Student: The target is a DUF1851 domain-containing protein from Janthinobacterium: MYRLLLQSTAVSQAMGRWANFVGEFDEVFGYSYLRDVFLRNPSGGQCAVLFTVNPEIVPLGMNSITAFIESFLTHPETKRLILKEEKVVEIETRLGALDNGEIFIPVPFPFMGGDSSVASYKKGNFFTYVELVGGLQDIEPSGAVGT

The starting minibinder is: RRRRRREASLPFLDFMLSLIRRMTARFLRRRDDDDDDDLRRRIERMAERNERKLEKKAEKLINSGSEESESEFTSSELHHLEEFLEMLFGLQ

Predicted complex (target, then binder):
Amino acid sequence: MYRLLLQSTAVSQAMGRWANFVGEFDEVFGYSYLRDVFLRNPSGGQCAVLFTVNPEIVPLGMNSITAFIESFLTHPETKRLILKEEKVVEIETRLGALDNGEIFIPVPFPFMGGDSSVASYKKGNFFTYVELVGGLQDIEPSGAVGT
Amino acid sequence: RRRRRREASLPFLDFMLSLIRRMTARFLRRRDDDDDDDLRRRIERMAERNERKLEKKAEKLINSGSEESESEFTSSELHHLEEFLEMLFGLQ
């Protein structure tokens, strides 16, 4: 339902449009198959989840990636409500397993009128997707128009 | 027992409350246009209903988990929460 990066990376490097939006949570260490982003504050290890559609960042009380995985990601209600386990299994049955860096993307995007039905999903690249939806939702690094 | 454990539900309930409050506020801010007043009111009511349920569950865990099923969701509560979250994540 999710993938952890072998090596975490900075939001400014991998998701530059989002750098100001995420503030102190500038370390990407994973993502869900349905495009949520797992972030960490390097100063103290606090974790957060970035939701890229109707974008919002939500910090948690966990201060390590291990605690985030063991206490949050593996929790049954998290799997059902956040990671959408049943929906992911249905999409995987249709499209096959994801390669590294891939996610399931609903087409058309929900904010463009898509219904996000299981049939609407296709595979796509995670980092390409988050930059694209950031741009389409007017996420701007500092109010500057991107160059 | 269940009260003594880290109450796997309490961190989840706190996360969900924060998620709902933040995302609802952002959702309504983006729809500050009066053309869809019925949708705005519906979202506000759904948010308040789900928040109230989550707050009550959190209070029960904090005050005493032995009187109630520890943070279990009824099927109806879970359905309403799922429906609302799908709405917040992209109006689906």

Tutor: All structures and binding effects here are computed predictions, not measurements.

Student: What do the binder swaps Arg26Val and Leu78Glu do together?

Tutor: They are expected to hurt. Arg26, in the binder's first helix, forms a salt bridge with target Glu56 and a hydrogen bond to the backbone of Pro55, neither possible for a valine side chain. Leu78, in the third helix, rests against target Arg80. The variant cannot be placed reliably, and either swap could be responsible.

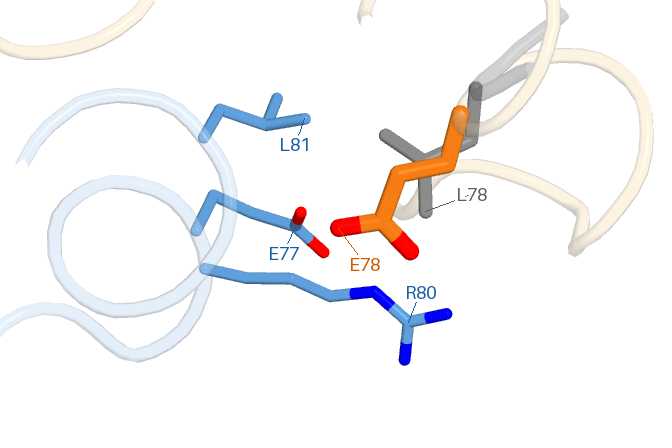
Leu78Glu near target Glu77, Arg80 and Leu81, with the old side chain gray, the new one orange and target residues blue. Each close-up shows one of several predicted models, with close polar atoms joined by dashes; the discussion ignores those that don't recur across predictions.

Student: And Phe12Ser with Gln92Arg?

Tutor: The calculation strongly disfavors them. Phe12, in the first helix, lies against target His75, Glu77 and Thr78, while Gln92, at the tail, only grazes the target. Losing the ring is the likelier cause, but the swaps are not separated and the new pose is uncertain.

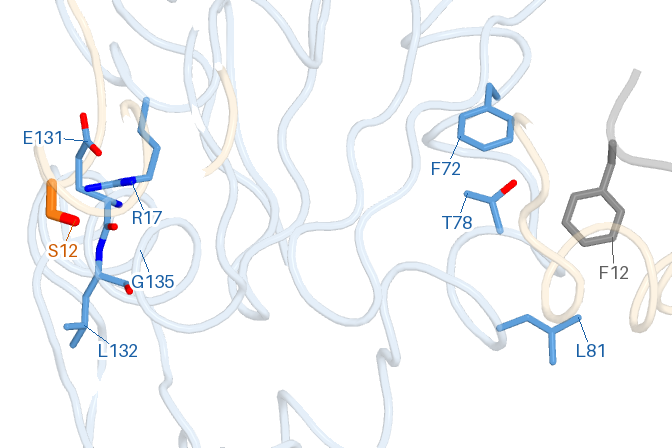
Phe12Ser, laid onto the earlier pose, near target Phe72, Thr78 and Leu81.

Student: What about Arg22Tyr?

Tutor: A weaker binder is expected. Arg22, in the first helix, pairs with target Glu56. Tyrosine has no positive charge to offer, which may matter, though no dependable pose emerges. The starting design remains the reference.

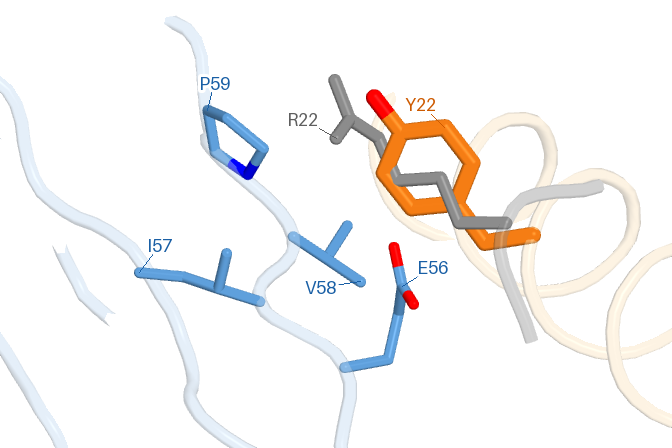
Arg22Tyr beside target Glu56, Ile57 and Val58.

Student: How does Phe89Glu fare?

Tutor: It is expected to help, and becomes the reference. This third-helix position gives up contact with target Phe51 for a salt bridge with target Lys84, replacing binder Glu86 as its partner. An acid apparently suits this spot better than a ring. Binder Arg22 also trades its salt bridge for a hydrogen bond to the backbone of target Ile57.

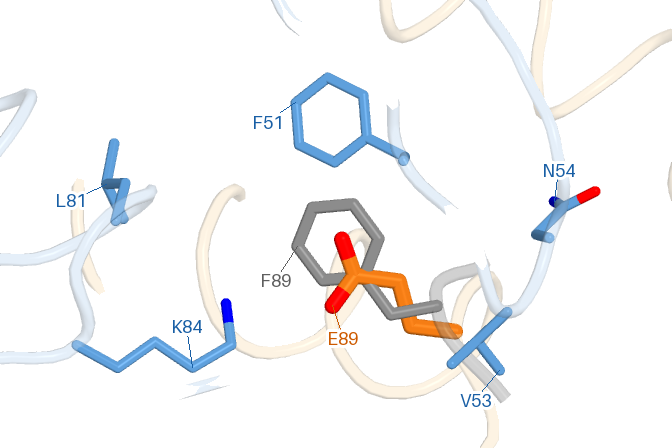
Phe89Glu with target Phe51, Val53 and Lys84.

Student: What happens with Pro11Gln?

Tutor: The calculation favors it, so it carries forward. Both residues touch target Met62, and binder Ala8 now reaches target Ser71. Glutamine restores the backbone NH that proline lacks, so it may steady the first helix.

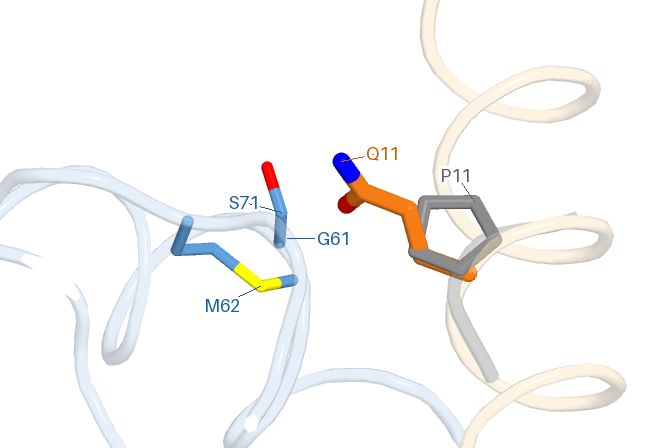
Pro11Gln near target Gly61, Met62 and Ser71.

Student: And Arg26Ile?

Tutor: That is expected to hurt. Isoleucine touches target Asn54 and Glu56, but loses arginine's contact with Phe21, its hydrogen bond to Pro55 and its salt bridge to Glu56. A short, branched hydrocarbon seems a poor match for this largely polar patch.

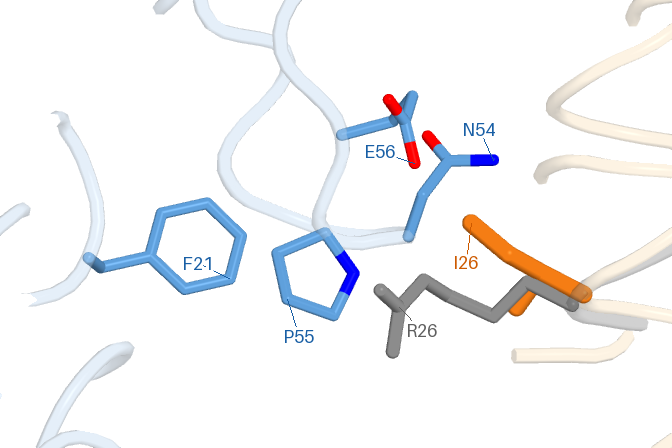
Arg26Ile among target Phe21, Asn54, Pro55 and Glu56.

Student: What about Arg22His with Glu72Asp?

Tutor: This variant is expected to be a much weaker binder. Histidine still meets target Glu56 but misses the backbone of Ile57. In the binder's loop, Glu72 only brushes target Glu77, whereas Asp72 puts a like charge close to it. Both changes could contribute.

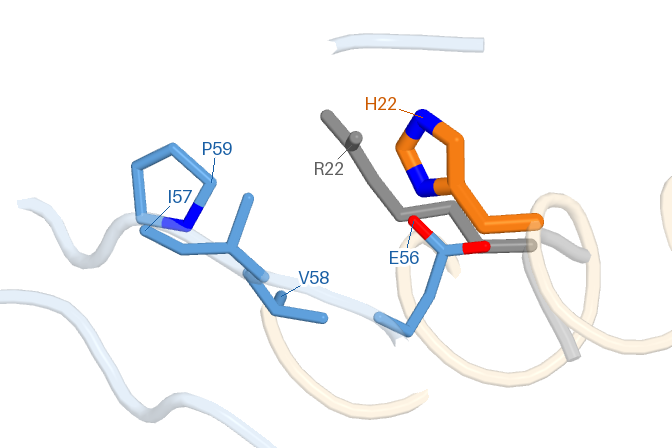
Arg22His beside target Glu56 and Ile57.

Student: And Arg22Tyr combined with Leu78Asn?

Tutor: They are strongly disfavored by the calculation. Tyrosine lies against target Glu56 and Val58 without the hydrogen bond to Ile57. Asn78 gains a hydrogen bond to target Glu77, but binder Glu82 loses its salt bridge to target Arg80. Tyrosine was already disfavored on an earlier reference, so asparagine's share is unclear.

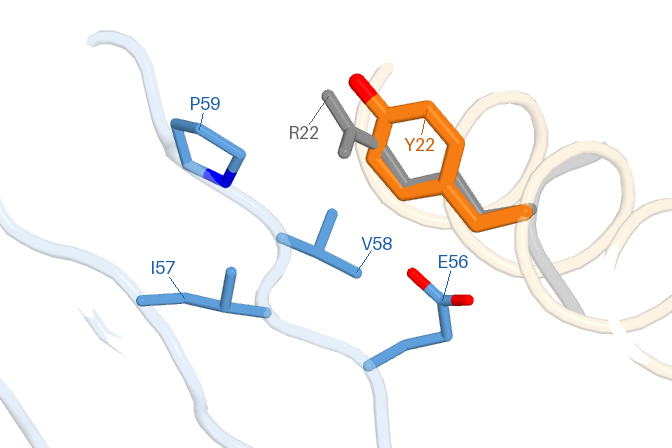
Arg22Tyr near target Glu56, Ile57 and Val58.

Student: What do Met23Gln and Ser75Glu do?

Tutor: Together they are expected to help, giving a new reference. In the first helix, Gln23 loses methionine's contact with target Phe51 but hydrogen-bonds to the backbone of Asn54. In the third, Glu75 forms a salt bridge with target Arg80, which serine scarcely reached. Binder Arg29 also takes over target Glu56 from Arg26, which loses its hydrogen bond too. Neither swap can be credited alone.

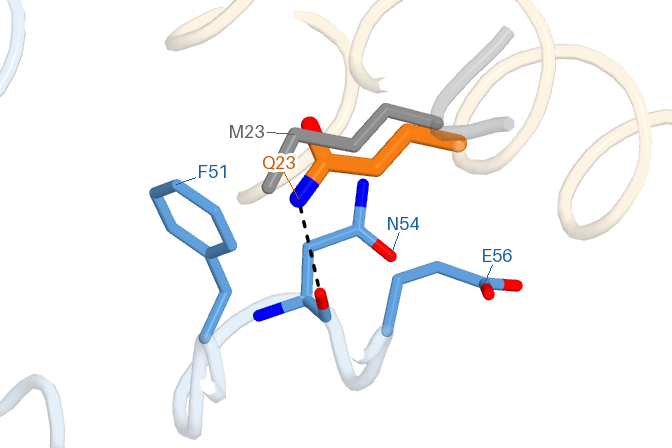
Met23Gln with target Phe51, Asn54 and Glu56.

Student: How about Leu19Phe?

Tutor: It is expected to hurt badly. Both side chains sit against target Phe51 and Val58, but with phenylalanine, binder Arg22 loses its hydrogen bond to target Ile57 and Arg29 its salt bridge. The larger ring may crowd the site and shift the first helix.

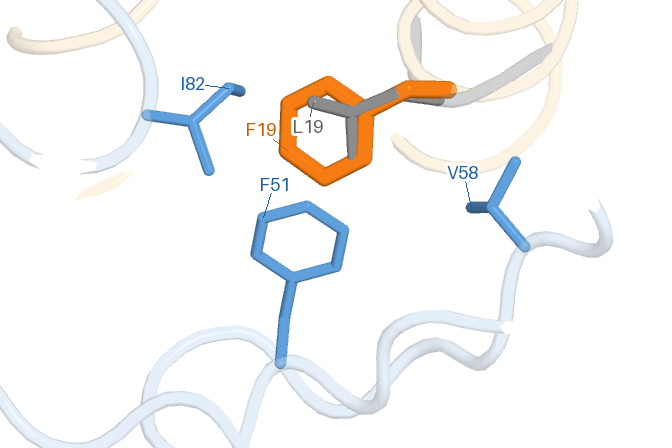
Leu19Phe against target Phe51, Val58 and Ile82.

Student: And Phe73Met?

Tutor: The calculation sees little difference, so the reference stays. This loop position keeps touching target Glu77 and adds a hydrogen bond to it through the binder's backbone. The ring appears dispensable.

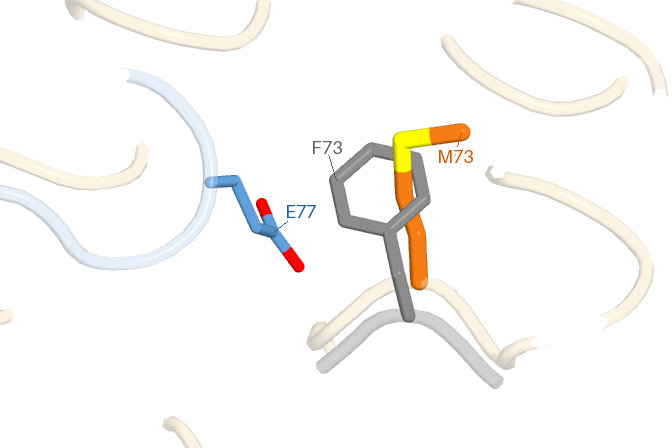
Phe73Met beside target Glu77.

Student: What does Arg30Lys do?

Tutor: No real change is expected, and it is not kept. In the reference, this first-helix position has no lasting contact with the target, and lysine makes none either.

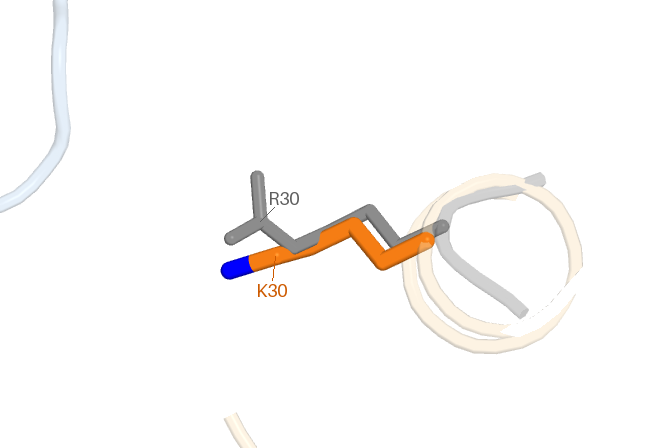
Arg30Lys, with no target residue close enough to be drawn.

Student: What about Phe15Tyr with Arg26Lys?

Tutor: A much weaker binder is expected. Phe15, in the first helix, nestles among target Val49, Phe51, Val58, Leu60, Phe72 and Ile82; tyrosine loses Phe51. Lys26 bonds to target Glu56 and the backbone of Pro55, while binder Arg29 loses its salt bridge. I suspect the hydroxyl in that oily pocket, though this pair cannot establish it.

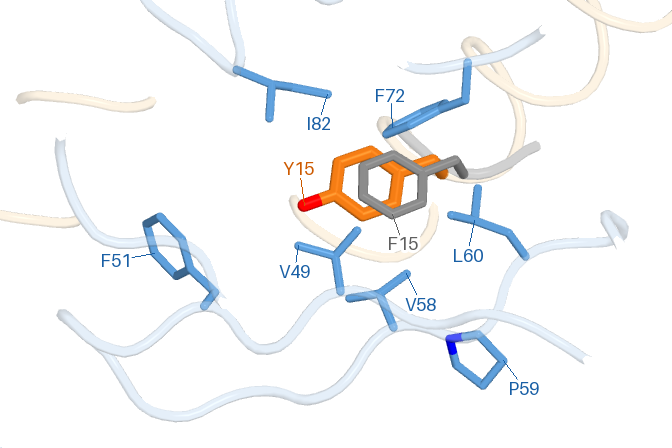
Phe15Tyr among target Val49, Phe51, Val58, Leu60, Phe72 and Ile82.

Student: And Gly90Asn?

Tutor: It is neither favored nor disfavored, and is left behind. At the end of the third helix, glycine skims target Pro110, and asparagine merely skims Gly114 as well.

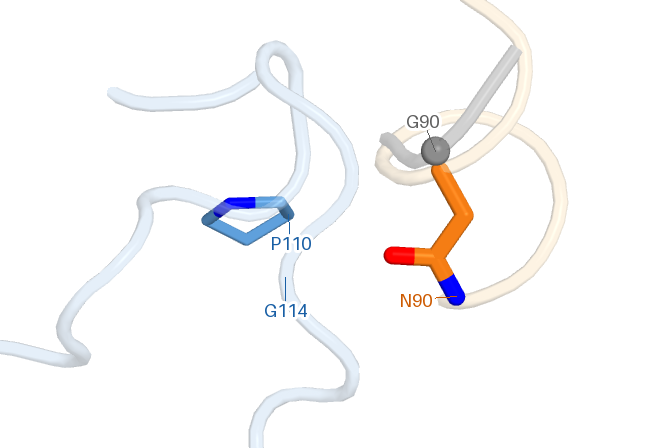
Gly90Asn near target Pro110 and Gly114.

Student: What if Phe73Met comes with His79Asp?

Tutor: Predicted binding is about the same, so the reference holds. Met73 behaves as before. Asp79, in the third helix, turns a glancing contact with target Arg80 into a salt bridge, but binder Leu78 and Glu82 stop resting against that arginine. The gain and losses may cancel.

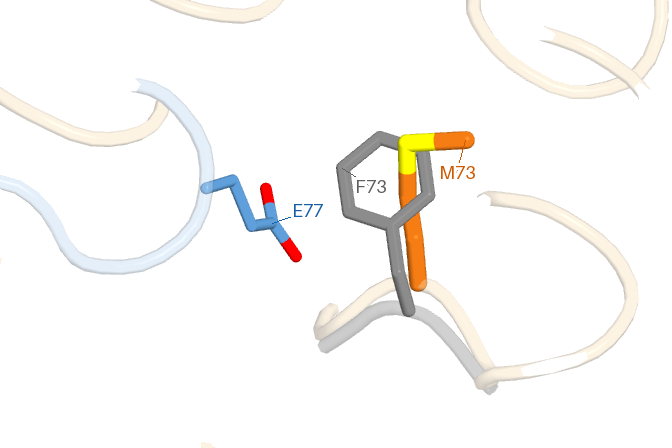
Phe73Met next to target Glu77.

Student: How does Glu89Asp compare?

Tutor: The calculation has no clear preference, so glutamate stays. By now Glu89 pairs with target Arg35 and touches Val53. Aspartate does both and adds a backbone hydrogen bond with target Phe111, while binder Arg29 and Glu86 lose their salt bridges. Charge seems to matter more than length here.

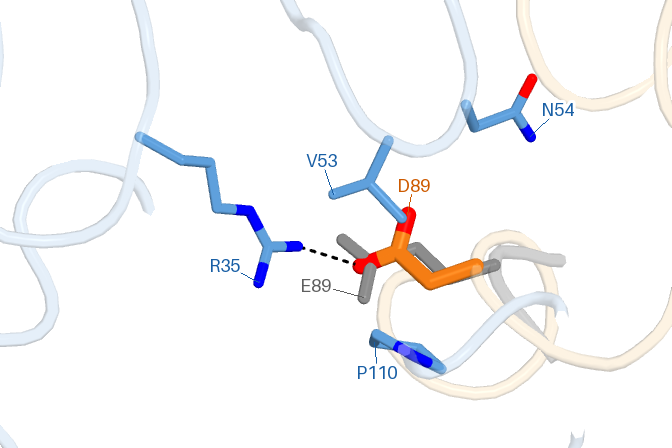
Glu89Asp with target Arg35 and Val53.

Student: And Phe12Leu with Leu81Val?

Tutor: That pair is expected to hurt. Leu12 keeps target His75 and Glu77 but loses Thr78 and Leu81. The binder's own Leu81, in the third helix, also leans on target Leu81, which valine hardly reaches. Both smaller side chains plausibly leave that surface less covered.

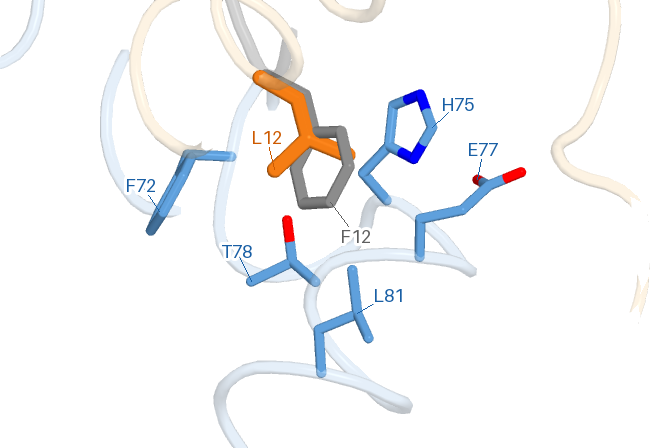
Phe12Leu near target His75, Glu77, Thr78 and Leu81.

Student: What about Phe15Tyr alone?

Tutor: It is strongly disfavored by the calculation. Contact with target Phe51 again disappears, as does binder Arg29's salt bridge. This swap therefore suffices for a large predicted loss without Arg26Lys, probably because burying a hydroxyl among hydrophobic side chains is costly.

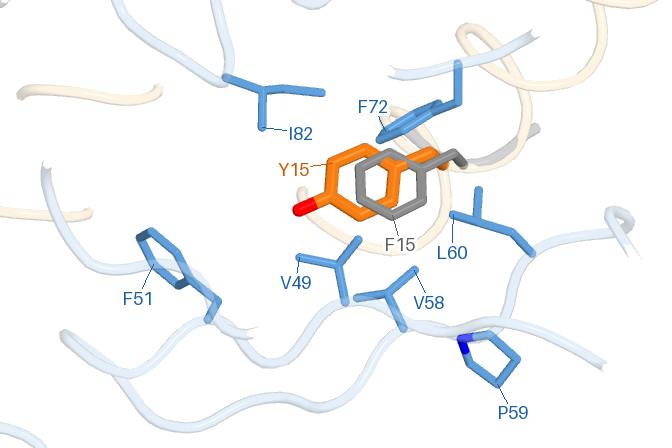
Phe15Tyr in the pocket of target Val49, Phe51, Val58, Leu60, Phe72 and Ile82.

Student: Which design comes out best overall?

Tutor: The one carrying Pro11Gln, Met23Gln, Ser75Glu and Phe89Glu. It is expected to be a much stronger binder than the start, and its interface is predicted with confidence: RRRRRREASLQFLDFMLSLIRRQTARFLRRRDDDDDDDLRRRIERMAERNERKLEKKAEKLINSGSEESESEFTESELHHLEEFLEMLEGLQ

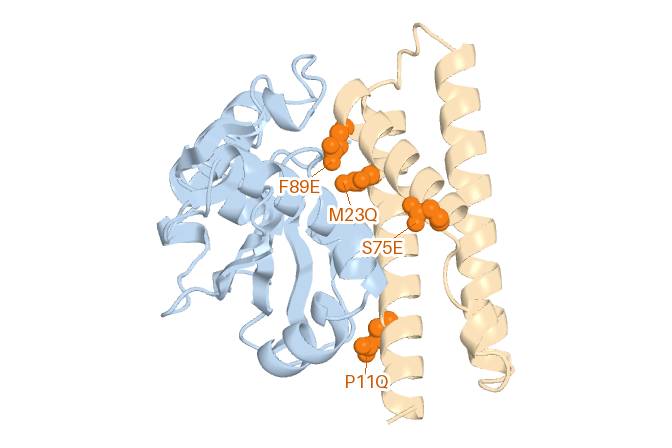
The final complex, with the target pale blue, the binder pale orange and side chains that differ from the start as orange spheres.

Student: So what does this target want from a binder?

Tutor: The predictions favor a closely fitted hydrophobic center, with binder Phe15 in the pocket and Leu19 against target Phe51 and Val58. Binder Phe12 and Leu81 seem to extend it over target Leu81, though they were changed only alongside other swaps.

Around that center, the predictions favor polar partners: arginines at binder positions 22 and 26 near target Pro55 to Ile57, glutamine over proline at 11, and an acid at 89 near target Arg35 and Lys84. Binder Gln23 and Glu75, facing target Asn54 and Arg80, are favored as a pair. Positions 30, 73 and 90 tolerate the swaps tried.

Avoid a hydroxyl at 15, extra bulk at 19, rings at 22 and branched hydrocarbons at 26. An added salt bridge may bring no predicted gain when it displaces neighboring contacts.